Q: The target is the putative Fe-S cluster protein YjdI from Actinomycetes: MTEPATHDPFDDGKRYSGPEILVSYDARRCRHARECVRGLPKVFDVGRRPWILPGAAPGDEVATVIRRCPTGALQYRPTTGADTEQPDPVTTVRAVPGGPLLLRGDLRVWTDQPGVGVGMRRETRMAACACGATGLAPYCDGSCGVEL

The starting design is a 77-residue minibinder: MTKIIIPLKNGDELTIIIDGKGKIKIKLKKPKNTKITFKGNTLRIDPDGSKVIASTDKKKLKKSSEKFLKALKKLLK

The two are predicted to dock like this:
Amino acid sequence: MTEPATHDPFDDGKRYSGPEILVSYDARRCRHARECVRGLPKVFDVGRRPWILPGAAPGDEVATVIRRCPTGALQYRPTTGADTEQPDPVTTVRAVPGGPLLLRGDLRVWTDQPGVGVGMRRETRMAACACGATGLAPYCDGSCGVEL
Amino acid sequence: MTKIIIPLKNGDELTIIIDGKGKIKIKLKKPKNTKITFKGNTLRIDPDGSKVIASTDKKKLKKSSEKFLKALKKLLK
């Protein structure tokens, strides 16, 4: 009998491969915070197909910029033996006025609402819906109308 | 409902519960020796559970921020 697995958000996104790092992007969770485009325009370029080229910068630089994404839409796995993302040692919960809760830390997330699927989910960065209108429970999908 | 579970030291945990209408409850299991400090609309949780250091953006308080603050006030004595 197989034990239930904790879902890793890396498994939900479209994969983009580089020599030092794999990147996963879940567009459903993207709130257009633009940290990735601002931080590494050679890697993240919305005018290009594919718009993510993980090999255009060193893997550790790609990982650093991805960790700036507040919603967790971008995930990464190094291929070099470098560490996977470690959660922030101090967990933070910030309420965006009128919008989501922004969480960083060692997070376990569960929902029984329609959304991204069943099971316990593992997160290090997420935007949790607090408006009650998301179609992507437990995550903010922008239904609140608040920019991040 | 949604549960966001934040493990603390020694098997303790803090759980944020959000219902389908966005109502927020916060529960702290095994609260012995756990102290939480809140400033503004930010909760900071040290993994050893000894302190919470908070910050605020008072200019931008909204309805969902009020729900979060209300839930946190019920946790604090």
């Amino acid at each position: 009998m197989t034990e239930p697995a904790t879902h890793d958000p890396f498994d939900d996104g479209k994969r983009y491969s580089g020599p030092e790092i794999l990147v996963s992007y879940d567009a459903r969770r993207c709130r257009h915070a633009r940290e990735c485009v601002r931080g590494l325009p050679k890697v993240f370029d919305v005018g290009r197909r594919p718009w993510i080229l993980p090999g255009a910068a060193p893997g550790d630089e790609v990982a650093t910029v991805i960790r700036r994404c507040p919603t967790g839409a971008l995930q990464y796995r190094p291929t070099t033996g470098a560490d996977t993302e470690q959660p922030d040692p101090v967990t933070t919960v910030r309420a965006v006025p009128g919008g989501p809760l922004l969480l960083r830390g060692d997070l376990r997330v569960w929902t029984d609402q329609p959304g991204v699927g069943v099971g316990m989910r593992r997160e290090t960065r997420m935007a949790a819906c607090a408006c009650g209108a998301t179609g992507l429970a437990p995550y903010c999908d922008g239904s609140c109308g608040v920019e991040l | 409902m949604t549960k966001i579970i934040i493990p603390l030291k020694n098997g303790d945990e803090l759980t944020i519960i959000i219902d389908g209408k966005g109502k927020i409850k916060i529960k702290l299991k095994k609260p012995k020796n756990t102290k939480i400090t809140f400033k503004g609309n930010t909760l900071r949780i040290d993994p050893d559970g000894s302190k919470v250091i908070a910050s605020t953006d008072k200019k931008k308080l909204k309805k969902s921020s009020e729900k979060f603050l209300k839930a946190l006030k019920k946790l604090l004595k």

Where do they meet?

A: Binder strand 1 pairs with the target's backbone along Arg108 to Asp112, and strand 5 pairs with target Thr91 and Val93. Nonpolar binder side chains cover target Val93, Leu101, Leu103 and Val109, while a binder loop meets target Pro97 and Gly98. All structures, and every change's effect on binding, are computed rather than measured.

Q: Call the best binder so far the reference. What does T2I+L61N do in round one?

A: Predicted binding is essentially unchanged, so the start remains the reference. Binder Ile2 still touches target Pro138 but lacks the hydroxyl that hydrogen-bonds to target Thr111. Binder loop position 61 has no lasting contact either way.

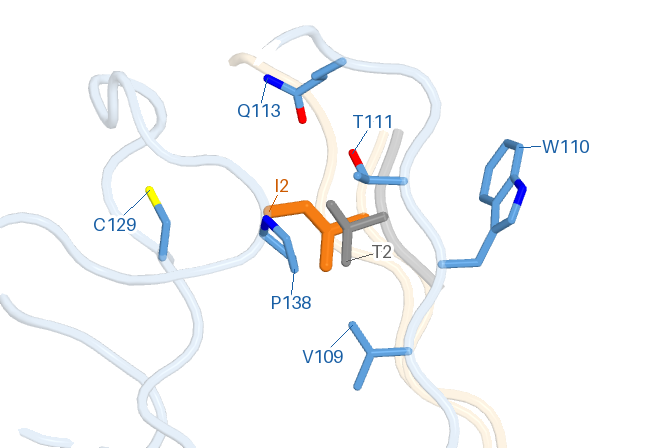
T2I is shown with the old side chain gray, the new one orange, and target residues, including Thr111 and Pro138, blue. Here and below, any dashes link polar atoms that lie close in one sampled model; the text goes by what most predictions agree on, which may be fewer bonds.

Q: And N41R+K60R, both in loops?

A: It ranks about level and is set aside. Binder Asn41 hydrogen-bonds to the backbone of target Ala95, whereas arginine only grazes that area, suggesting those bonds are dispensable. Binder position 60 stays unengaged.

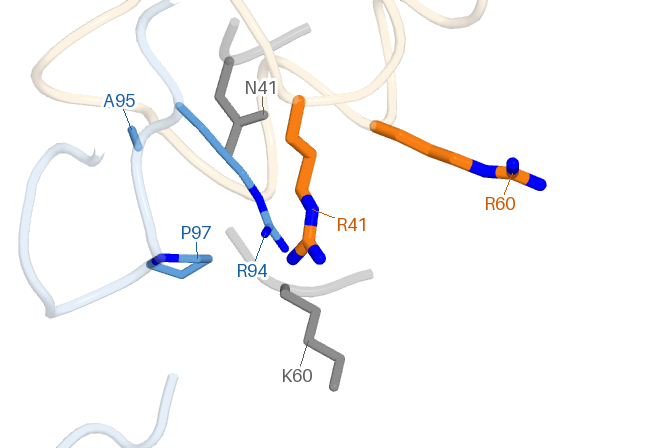
N41R+K60R appears with target Arg94, Ala95 and Pro97.

Q: What about I45R+K67F?

A: The calculation strongly disfavors it. In the reference, binder Ile45 pairs with and rests against target Thr91, while helix residue Lys67 brushes target Ala130. The variant cannot be placed reliably, and this round cannot separate the two changes.

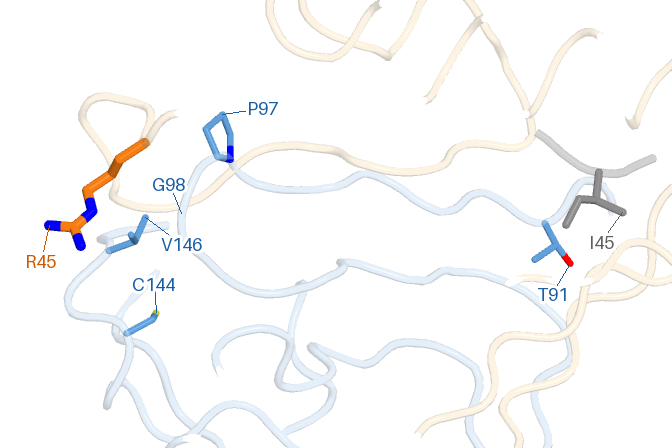
I45R is laid onto the reference pose, with target Thr91, Pro97 and Gly98.

Q: How does I45V fare?

A: It is roughly equivalent by the score and is not kept. Valine retains the backbone hydrogen bond to target Thr91 without the side-chain packing, so a smaller, strand-friendly residue apparently suffices.

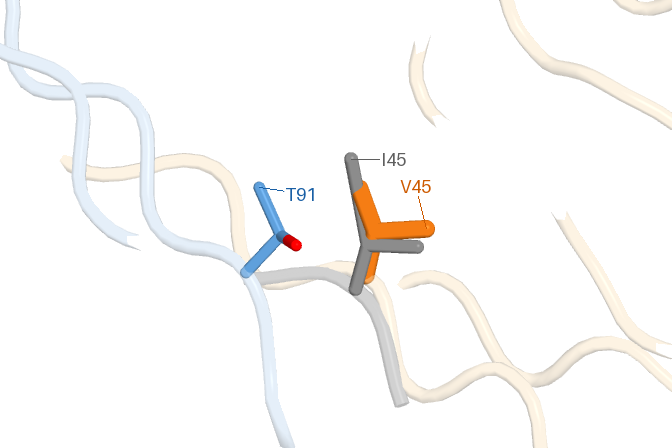
I45V is shown beside target Thr91.

Q: And I45K?

A: It is predicted to destabilize the complex. The binder shifts, its Lys45 loses hold of target Thr91, and its Leu43 no longer pairs with target Val93. Binder Pro7 and Phe68 also lose contacts. A flexible, charged side chain probably supports this strand pairing less well than a branched, nonpolar one.

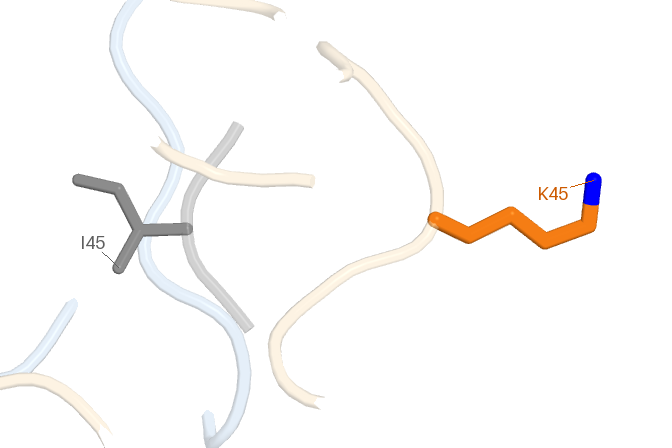
I45K is shown with the old binder laid onto the new pose.

Q: What comes of S64T+S65D, in the loop before the helix?

A: Predicted binding is improved, and this becomes the reference. The hydrogen bond to target Gly98's backbone passes from binder Ser64 to Asp65, which also lies against target Pro97; binder Thr64 only skims the surface. A carboxylate can suit an exposed backbone amide, though this round credits only the pair.

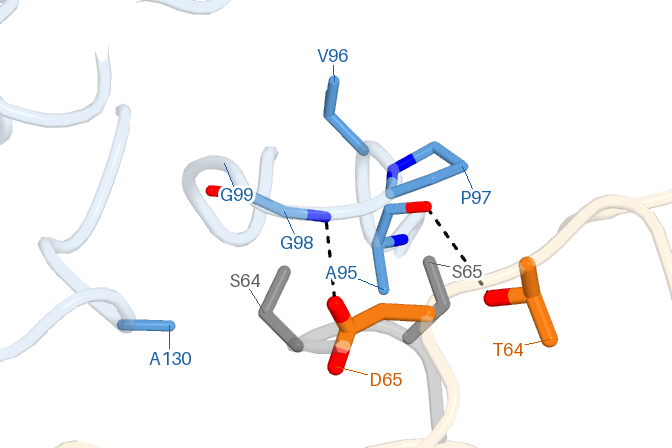
S64T+S65D appears with target Ala95, Pro97 and Gly98.

Q: What about R44Y+D65P?

A: The calculation has no clear preference, so the reference stands. On strand 5, tyrosine covers target Val90 and Thr92 as arginine does. Binder Pro65 gives up the bond to target Gly98 but nestles against target Ala95 and Pro97, which may compensate.

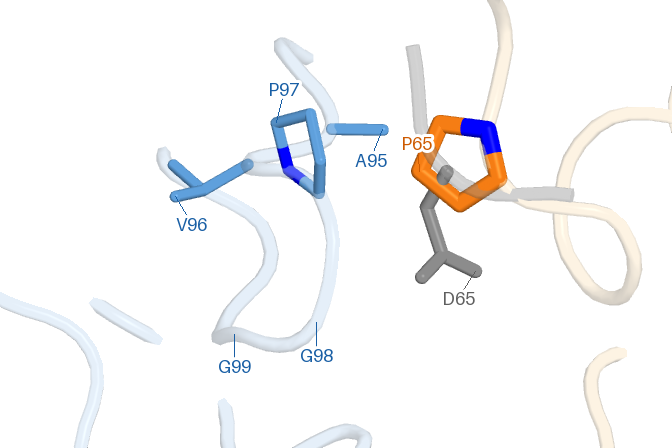
D65P is shown with target Ala95 through Gly99.

Q: And T2I+K3R, in strand 1?

A: It ranks about the same and is dropped. Binder Ile2 again forfeits the hydrogen bond to target Thr111. Binder Arg3, long and positive like lysine, preserves both pairing and packing with target Trp110.

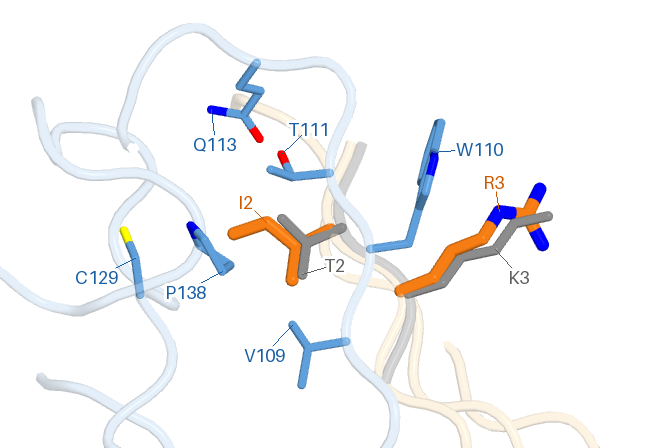
T2I+K3R appears with target Trp110, Thr111 and Pro138.

Q: What does I4R+I5V do?

A: It ranks far worse, with no dependable placement. In the reference, binder Ile4 sits against target Leu103 and Val109, and binder Ile5 pairs with target Arg108 through the backbone. Burying a charge in that nonpolar patch is a plausible cause, but neither change is isolated.

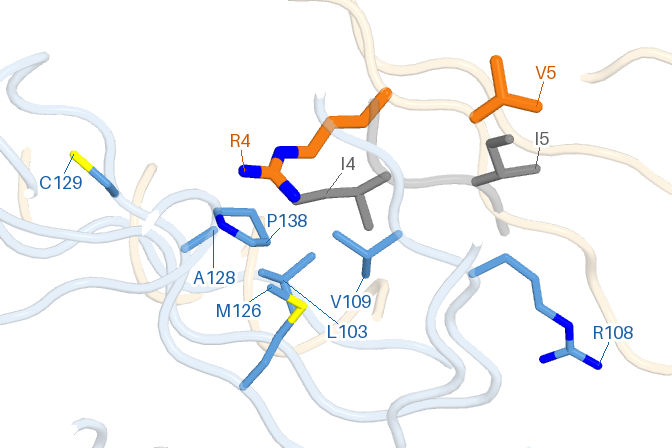
I4R+I5V is laid onto the reference pose, with target Leu103, Arg108 and Val109.

Q: How about I6H+D65Q?

A: Predicted binding is greatly reduced. Binder His6 touches target Thr91, as isoleucine does, but is more polar. Binder Gln65 lets go of target Pro97 and Gly98, and binder Phe68 leaves target Leu101. Either change could be responsible.

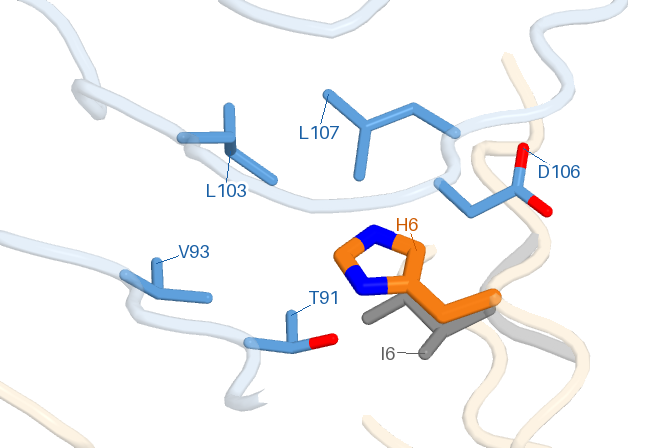
I6H is shown with target Thr91, Val93 and Leu107.

Q: And G20K?

A: Predicted binding is about unchanged, and glycine stays. Either residue in this binder loop merely brushes target Gln113 and Gly132, so lysine seems to find no partner.

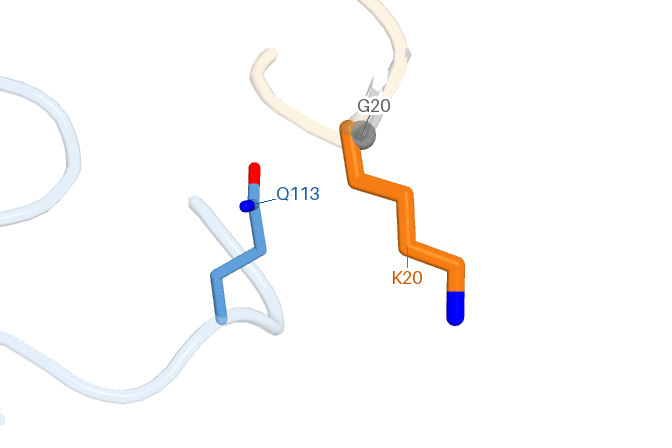
G20K appears beside target Gln113.

Q: What about L72I, in the helix?

A: It is predicted to stabilize the complex and joins the reference. Neither side chain steadily touches the target, although binder Ile18 gains contact with target Ala130. The binder's interior may repack, but direct contacts do not explain the gain.

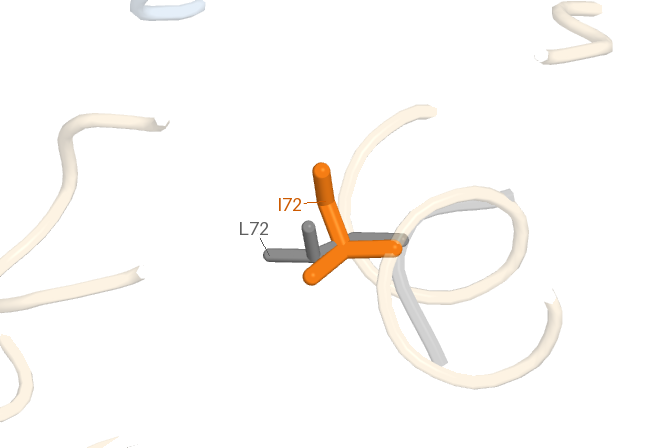
L72I is shown in close-up.

Q: How does I4W fare?

A: It is far inferior by the score. Binder Ile4 now fits among target Leu103, Leu107 and Val109, whereas the tryptophan variant has no trustworthy placement. The large ring probably overfills the space, so hydrophobicity alone seems insufficient.

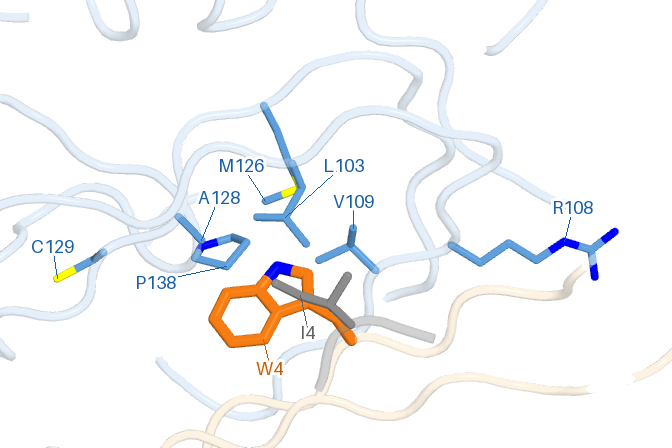
I4W is laid onto the reference pose, with target Leu103, Val109 and Met126.

Q: And D65S?

A: The calculation disfavors it. Serine loses the contacts with target Pro97 and Gly98, and binder Ile18 and Lys67 disengage from target Ala130. Since binder Thr64 remains, this supports a contribution from Asp65 itself.

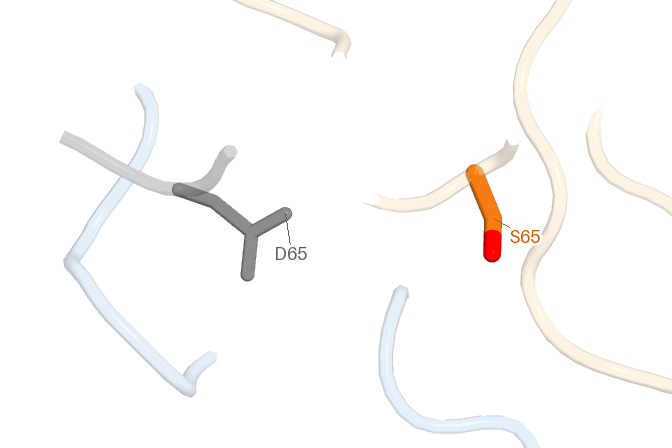
D65S is shown with the old binder laid onto the new pose.

Q: What does D12N, in strand 2, do?

A: It ranks worse. Neither residue has a persistent target contact, so the cause is unclear. Elsewhere some contacts form, while binder Lys3 loses its packing with target Trp110, and binder Ile18 leaves target Leu101 and Ala130.

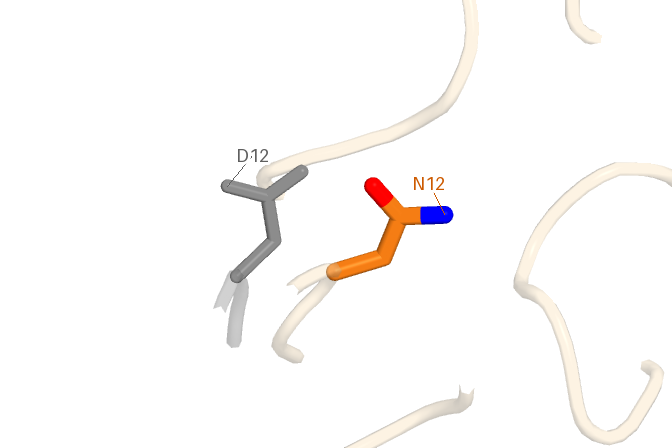
D12N is shown in close-up.

Q: What about D46H+F68S?

A: It is predicted to destabilize the complex severely. Binder His46 keeps aspartate's contact with target Val90. Binder Phe68 spans target Val93, Arg94, Ala95 and Leu101, whereas serine offers only a hydrogen bond to Ala95's backbone. Losing the ring is the likelier cause, though it is not tested alone.

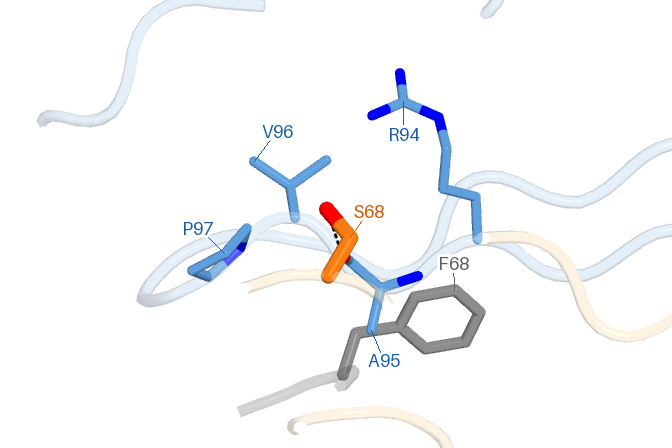
F68S appears with target Arg94 through Pro97, the old binder laid onto the new pose.

Q: And T2I+P47Y?

A: Predicted binding is reduced. Binder Ile2 again lacks the bond to target Thr111, and binder Tyr47 loses proline's light touch on target Pro89. Because T2I is tolerated in other pairs, losing the loop's rigid proline is the more probable cause.

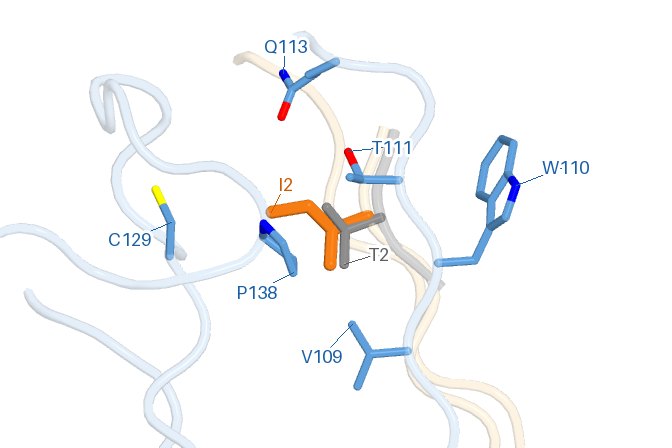
T2I is shown with target Trp110, Thr111 and Pro138.

Q: Which design is best overall?

A: The one carrying S64T+S65D+L72I, which ranks far better than the start: MTKIIIPLKNGDELTIIIDGKGKIKIKLKKPKNTKITFKGNTLRIDPDGSKVIASTDKKKLKKTDEKFLKAIKKLLK

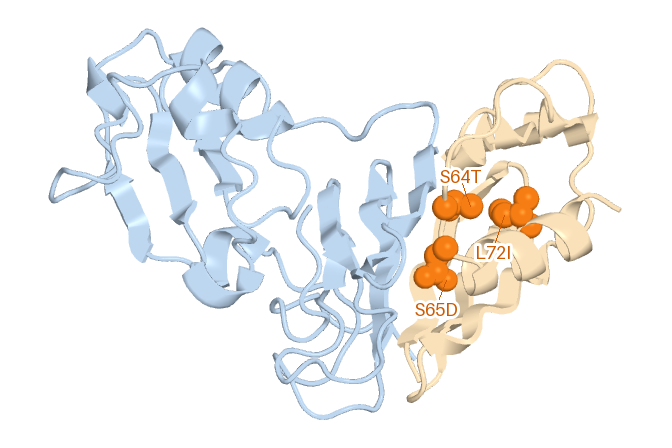
The whole final complex has the target pale blue, the binder pale orange, and side chains that differ from the start as orange spheres.

Q: What does this target want from a binder?

A: The predictions favor two paired strands: binder positions 3 and 5 against target Trp110 and Arg108, and 43 and 45 against target Val93 and Thr91. Position 45 suits isoleucine or valine.

They also favor fitted nonpolar side chains: binder Ile4 among target Leu103, Leu107 and Val109, and binder Phe68, Ile16, Ile18 and Ile24 over the patch around target Val93 and Leu101. Binder position 65 does best reaching target Pro97, with aspartate or perhaps proline. Away from the interface, binder Ile72 and Asp12 are preferred.

They argue against lysine at 45, tryptophan at 4 and serine at 65. Less certainly, because the changes come in pairs, they discourage arginine at 4 or 45, tyrosine at 47 and a small polar residue at 68.